The target was a bacterial 3-deoxy-manno-octulosonate-8-phosphatase: MKTNSKNNQKHSLVLKNIQLIVYDFDGVMTDNKVIVREDGLESVVVNRSDGLAIEMIKSKGIKQIILSKEKNRVVEMRAKKLGISVIKGINNKKETLISYCKEENIQLNGVVYIGNDINDLEAMKMVGYPICPLDAYEEVREISKIILDVPGGNGVVRDFLKYIKIDCNQGDT

The starting binder was a 115-residue nanobody (VHH): QVQLQESGGGLVQPGGSLRLSCAASGSVSSIFRMGWYRQPPGKQREWVATIWSDGDINYADSVKGRFAISRDNAKNTVYLQMNDLKPEDTAVYYCNAIDGTSGSWGQGTQVTVSS

The site combined loop residues of the target (Asn109, Val127, Gly128, Lys145) with helical Lys125 and Glu142 and the strand residue Pro130. The binder's CDR1 lay against Asn109 and the region from Lys125 to Gly128, its CDR2 gathered around Lys145, and its framework Trp47 rested on Glu142. Residues are numbered sequentially along each chain, not by an antibody scheme.

All structures were computer-generated, and effects on binding were predicted from them rather than measured. Each variant was built on and compared with the best design so far, called the template.

## Variant 1: p.Phe32Trp/p.Asn58Ser

Binder Phe32 (CDR1) lay against target Asn109, Val127 and Gly128, while Asn58 (CDR2) only grazed target Lys10, Ser144 and Lys145. In short, p.Phe32Trp/p.Asn58Ser was predicted to worsen binding, and it was not kept. Trp32 preserved the phenylalanine's contacts and added target Met126, while Ser58 just reached target Lys6. The larger ring may have fitted less well despite touching more, but the effects of the edits could not be separated.

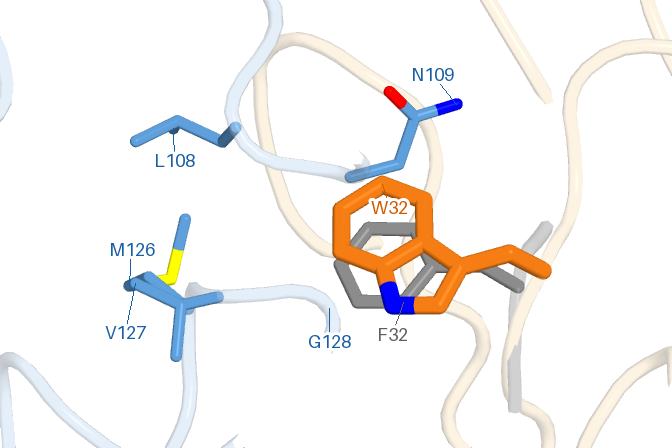
Close-up of p.Phe32Trp, with the old side chain in gray, the new one in orange, and target Leu108, Asn109, Met126, Val127 and Gly128 in blue. Each close-up shows one of several predicted models, with close polar atoms joined by dashes; some don't hold up in repeat predictions, and the text doesn't count them.

## Variant 2: p.Phe32Asn/p.Asn58Trp

Here a small amide replaced the ring that faced target Asn109, Val127 and Gly128, and a bulky indole replaced the binder's lightly engaged Asn58. The pair was flagged for a large predicted loss of affinity. The complex could not be modelled reliably. Loss of aromatic packing was a plausible cause, although crowding at position 58 may have contributed.

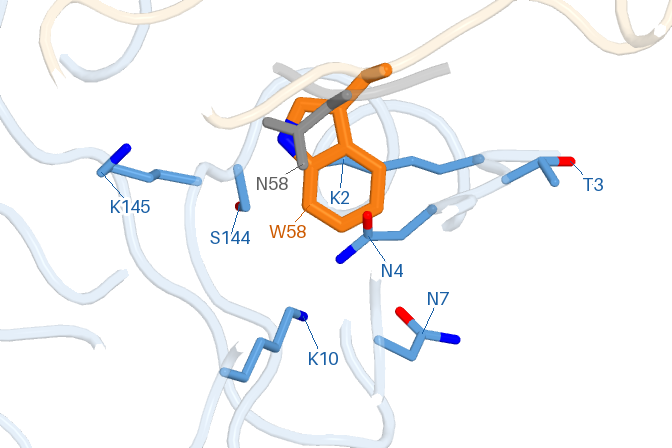
The p.Asn58Trp edit, with target residues including Lys2, Lys10, Ser144 and Lys145.

## Variant 3: p.Asp56Asn

Binder Asp56 (CDR2) touched target Lys10 and formed a salt bridge with target Lys145. With p.Asp56Asn swapped in, the nanobody was expected to bind far more weakly. No dependable binding geometry emerged. Asparagine has nearly the shape of aspartate without its charge, which suggested that the charge mattered beside these lysines.

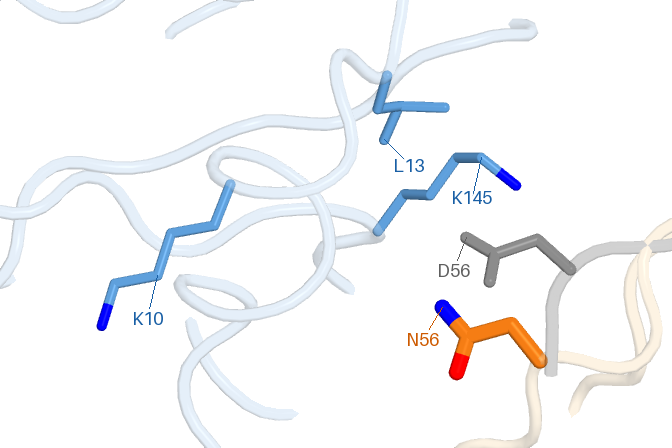
The p.Asp56Asn edit beside target Lys10, Leu13 and Lys145.

## Variant 4: p.Gly100Leu/p.Ser102Pro

Both edits fell in CDR3, where Gly100 brushed target Leu108 and Ser102 brushed target Met126. The prediction, in brief, was much worse binding. The variant's position on the target was uncertain. Replacing glycine and introducing proline both restrict the backbone, so the loop may have lost a suitable conformation, though neither edit was tested alone.

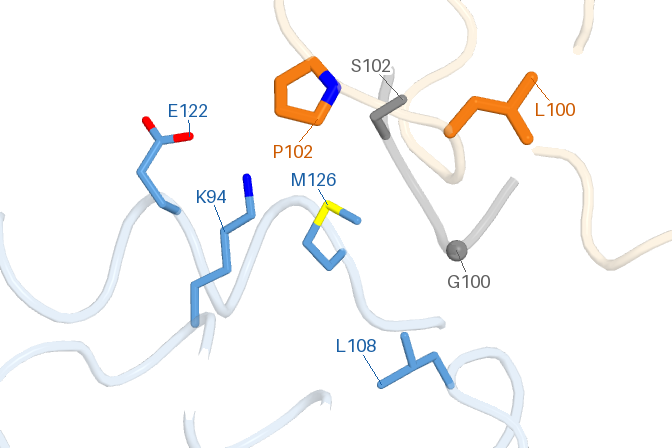
The p.Gly100Leu/p.Ser102Pro edits laid onto the template's pose, with target Lys94, Leu108, Glu122 and Met126.

## Variant 5: p.Asp54Tyr

This edit put tyrosine in place of binder Asp54, another CDR2 carboxylate paired with target Lys145. The calculation flagged a large drop in affinity and gave no trustworthy arrangement of the complex. A neutral ring cannot form that salt bridge, so lost charge, added bulk or both were probably responsible.

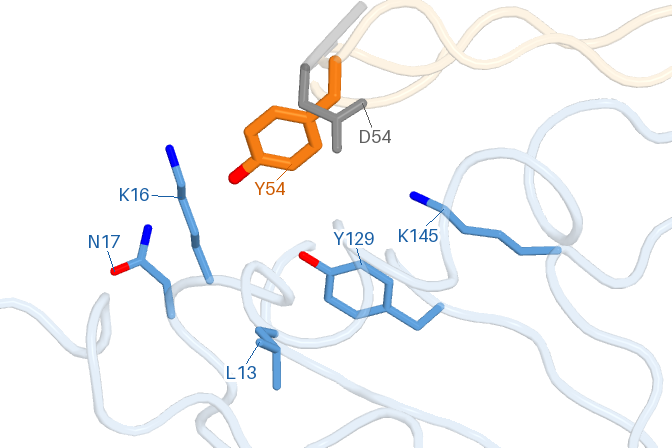
The p.Asp54Tyr edit with target Leu13, Lys16, Asn17, Tyr129 and Lys145.

## Variant 6: p.Arg33Pro

Binder Arg33 (CDR1) lay along target Lys125 and hydrogen-bonded to its backbone. Introducing p.Arg33Pro gave a far weaker predicted binder, whose contacts could not be assigned with confidence. Proline has no hydrogen-bond donor for a backbone carbonyl, and it may also have distorted the loop carrying binder Phe32.

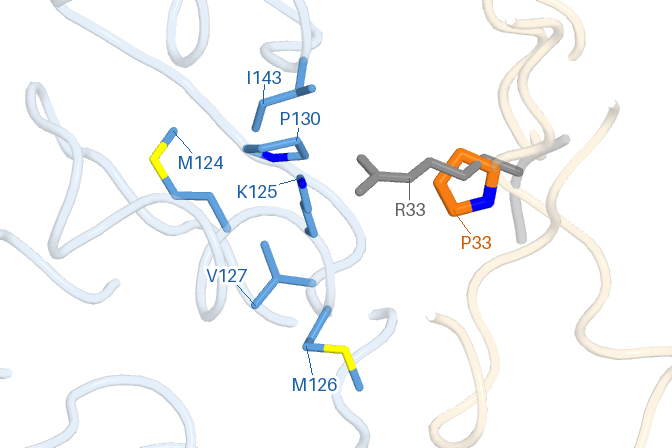
The p.Arg33Pro edit overlaid on the template's pose, with target residues including Met124, Lys125, Met126 and Val127.

## Variant 7: p.Asp56Pro

Proline replaced binder Asp56, the acid that rested on target Lys10 and paired with target Lys145. Put briefly, binding was predicted to be far worse. The model did not settle on a reliable placement. Proline may have strained CDR2, but the similar result with asparagine pointed to the missing charge as a shared cause.

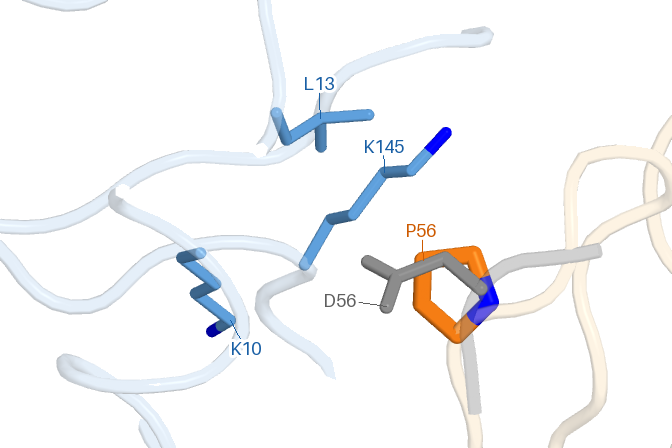
The p.Asp56Pro edit near target Lys10, Leu13 and Lys145.

## Variant 8: p.Trp52Asp

The indole of binder Trp52 (CDR2) sat against target Pro130 and Lys145. The p.Trp52Asp edit was flagged for a predicted gain in affinity, and this variant became the template. Asp52 formed a salt bridge with target Lys145. Binder Arg33 gained a hydrogen bond to the backbone of target Gly128, lost its packing against target Lys125, and came close to the likewise positive Lys145. Charge pairing apparently suited this lysine better than aromatic contact, and the smaller side chain may have given Arg33 room to shift.

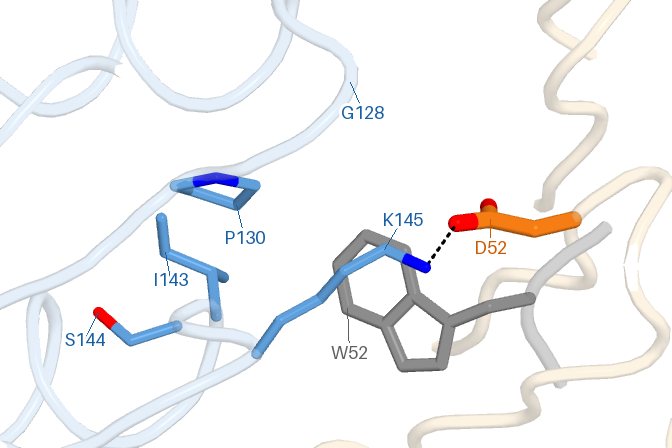
The p.Trp52Asp edit with target Gly128, Pro130, Ile143, Ser144 and Lys145.

## Variant 9: p.Phe32Tyr

In the new template, binder Phe32 nestled against target Leu108, Asn109, Val127 and Gly128. Exchanging it for tyrosine left a much weaker binder by prediction. Tyr32 retained packing only with Asn109 and hydrogen-bonded to the backbone of target Met126, while binder Asn58 gained a hydrogen bond to target Lys6. Accommodating the hydroxyl probably drew the ring away from its nonpolar neighbours, a cost the new bonds did not appear to repay.

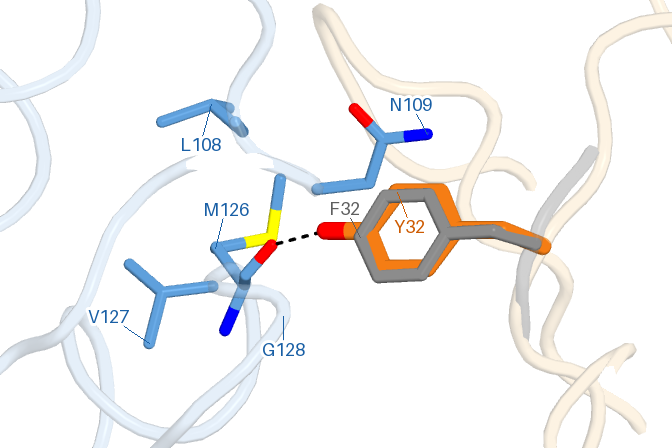
The p.Phe32Tyr edit with target Leu108, Asn109, Met126, Val127 and Gly128.

## Variant 10: p.Gly100Thr

By this stage, the backbone of binder Gly100 was hydrogen-bonded to that of target Leu108. In short, p.Gly100Thr was predicted to improve binding, and it was carried forward. Thr100 kept the backbone bond and added packing against target Gln107. The small, branched side chain likely supplied extra contact without disturbing the main-chain pairing.

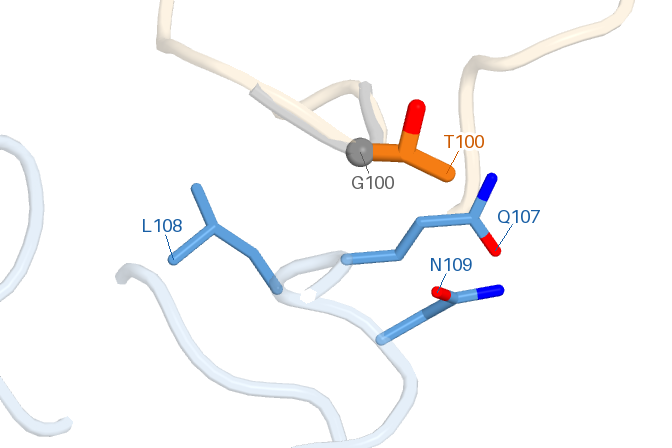
The p.Gly100Thr edit alongside target Gln107, Leu108 and Asn109.

## Variant 11: p.Asp52Gln

Glutamine replaced binder Asp52, which had a salt bridge to target Lys145. The prediction flagged a severe loss of affinity, with no reliable bound structure. A flexible, neutral amide presumably offered neither the charge of aspartate nor the broad packing surface of the original tryptophan.

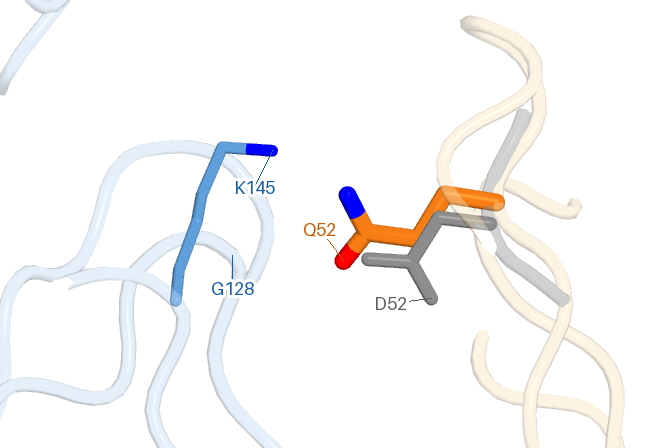
The p.Asp52Gln edit with target Gly128 and Lys145.

## Variant 12: p.Ile98Val/p.Gly103Glu

In CDR3, Ile98 pressed against target Met126, which binder Gly103 scarcely reached. With both edits swapped in, the nanobody was computed to bind more strongly, and it became the template. Val98 still contacted Met126, while Glu103 lay against the same methionine and formed a salt bridge with target Lys94. Binder Asp61, in the framework, also gained contact with target Glu142. The new ion pair was a plausible source of the gain, but no variant isolated either edit.

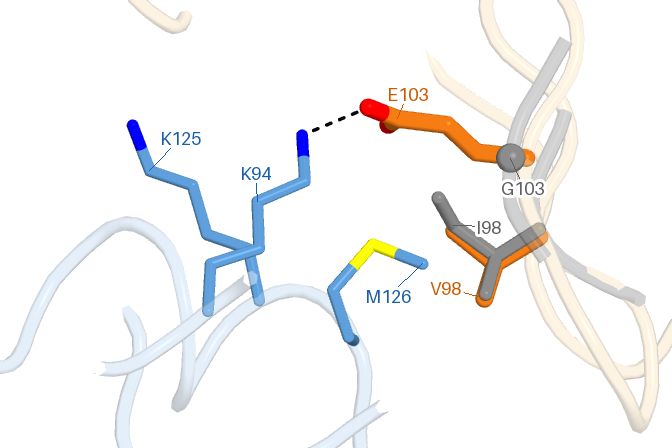
The p.Ile98Val/p.Gly103Glu edits with target Lys94, Lys125 and Met126.

## Variant 13: p.Phe32Pro/p.Ser102Arg

Proline replaced the binder ring seated on target Leu108, Asn109, Val127 and Gly128, and arginine replaced Ser102, which skimmed target Leu108 and Met126. The prediction, simply put, was far poorer binding. The new contacts could not be established. Removing the ring was a likely cause, in keeping with the other edits at position 32, although a positive charge next to binder Glu103 might also have interfered.

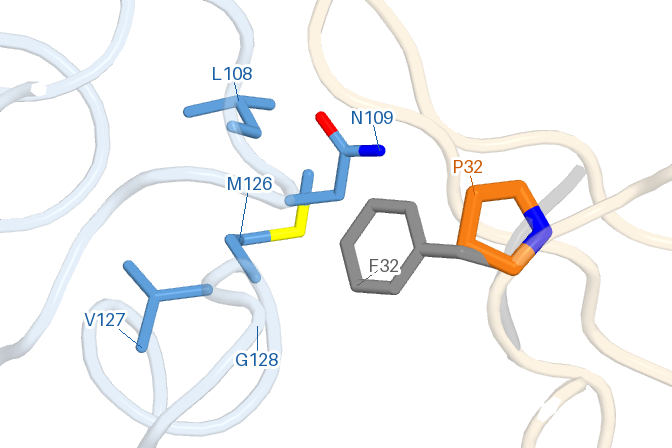
The p.Phe32Pro edit placed on the template's pose, with target Leu108, Asn109, Met126, Val127 and Gly128.

## Variant 14: p.Asp99Val/p.Thr100Gln

Binder Asp99 made marginal contact with target Leu108, while Thr100 touched target Gln107 and shared a backbone hydrogen bond with Leu108. The p.Asp99Val/p.Thr100Gln pair was flagged for lower expected affinity and was not retained. Val99 remained peripheral. Gln100 preserved the threonine's interactions and added both packing and a hydrogen bond with target Asn109. The contacts therefore did not explain the loss, which may have arisen within CDR3 itself.

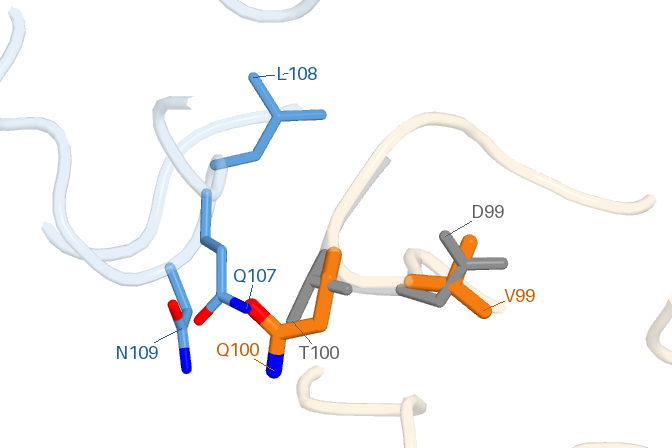
The p.Asp99Val/p.Thr100Gln edits with target Gln107, Leu108 and Asn109.

## Variant 15: p.Asn58Gly

In this template, binder Asn58 was hydrogen-bonded to target Lys2. With glycine in its place, the nanobody was predicted to bind about as well as the template, which stayed unchanged. Gly58 made only glancing contact with target Met1 and Lys2. The lost hydrogen bond probably contributed little, as is common for contacts with a chain terminus.

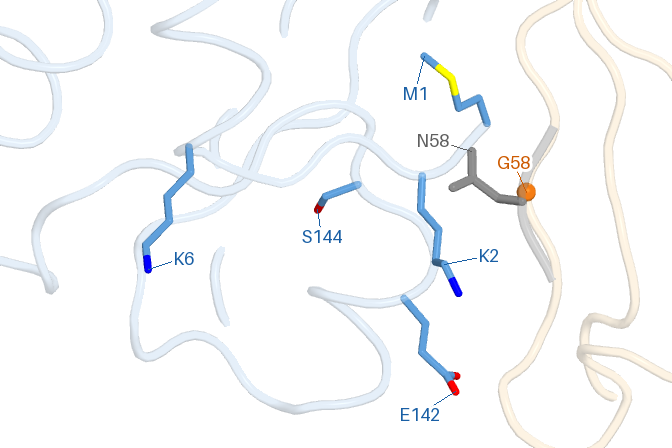
The p.Asn58Gly edit with target Met1, Lys2, Lys6, Glu142 and Ser144.

## The design and its interface

The best design overall carried p.Trp52Asp/p.Ile98Val/p.Gly100Thr/p.Gly103Glu. It was predicted to bind far better than the starting nanobody, and its interface was modelled with confidence.

Its sequence was: QVQLQESGGGLVQPGGSLRLSCAASGSVSSIFRMGWYRQPPGKQREWVATIDSDGDINYADSVKGRFAISRDNAKNTVYLQMNDLKPEDTAVYYCNAVDTTSESWGQGTQVTVSS

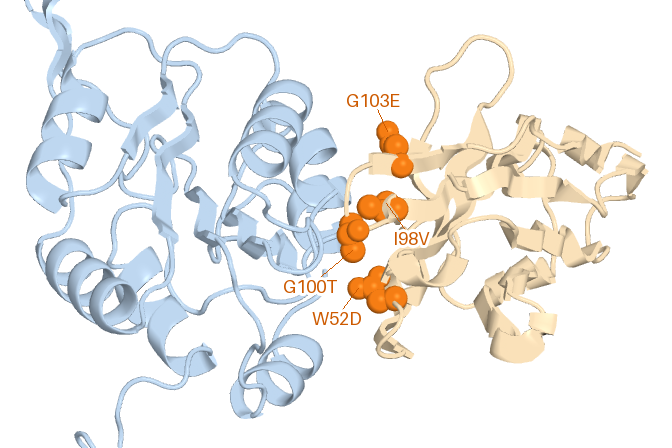
The whole final complex, with the target in pale blue, the binder in pale orange, and side chains that differ from the start as orange spheres.

The predictions favored an acidic CDR2, with binder Asp52, Asp54 and Asp56 all paired with target Lys145. In CDR1, they favored phenylalanine at position 32, against target Leu108, Asn109, Val127 and Gly128, and arginine at position 33, bonded to the backbone of target Lys125, Val127 and Gly128.

In CDR3, the preferred residues were a compact threonine at position 100, beside target Gln107 and Leu108, and the combination of Val98 and Glu103, which covered target Met126 and offered a carboxylate to target Lys94. The framework added contacts that were never varied: Tyr37 with target Lys125, Trp47 with target Glu142 and Ile143, and Asp61 with Glu142, despite their like charges. Binder Asn58 appeared dispensable.

The predictions argued against neutralizing any of the CDR2 acids or replacing Phe32, even with tyrosine. Every variant that put proline into a binding loop also fared much worse, though each removed a contact or carried another edit as well. Extra hydrogen bonds did not by themselves ensure better predicted binding, and the favored designs matched the target's lysines with carboxylates while keeping the Phe32 ring seated.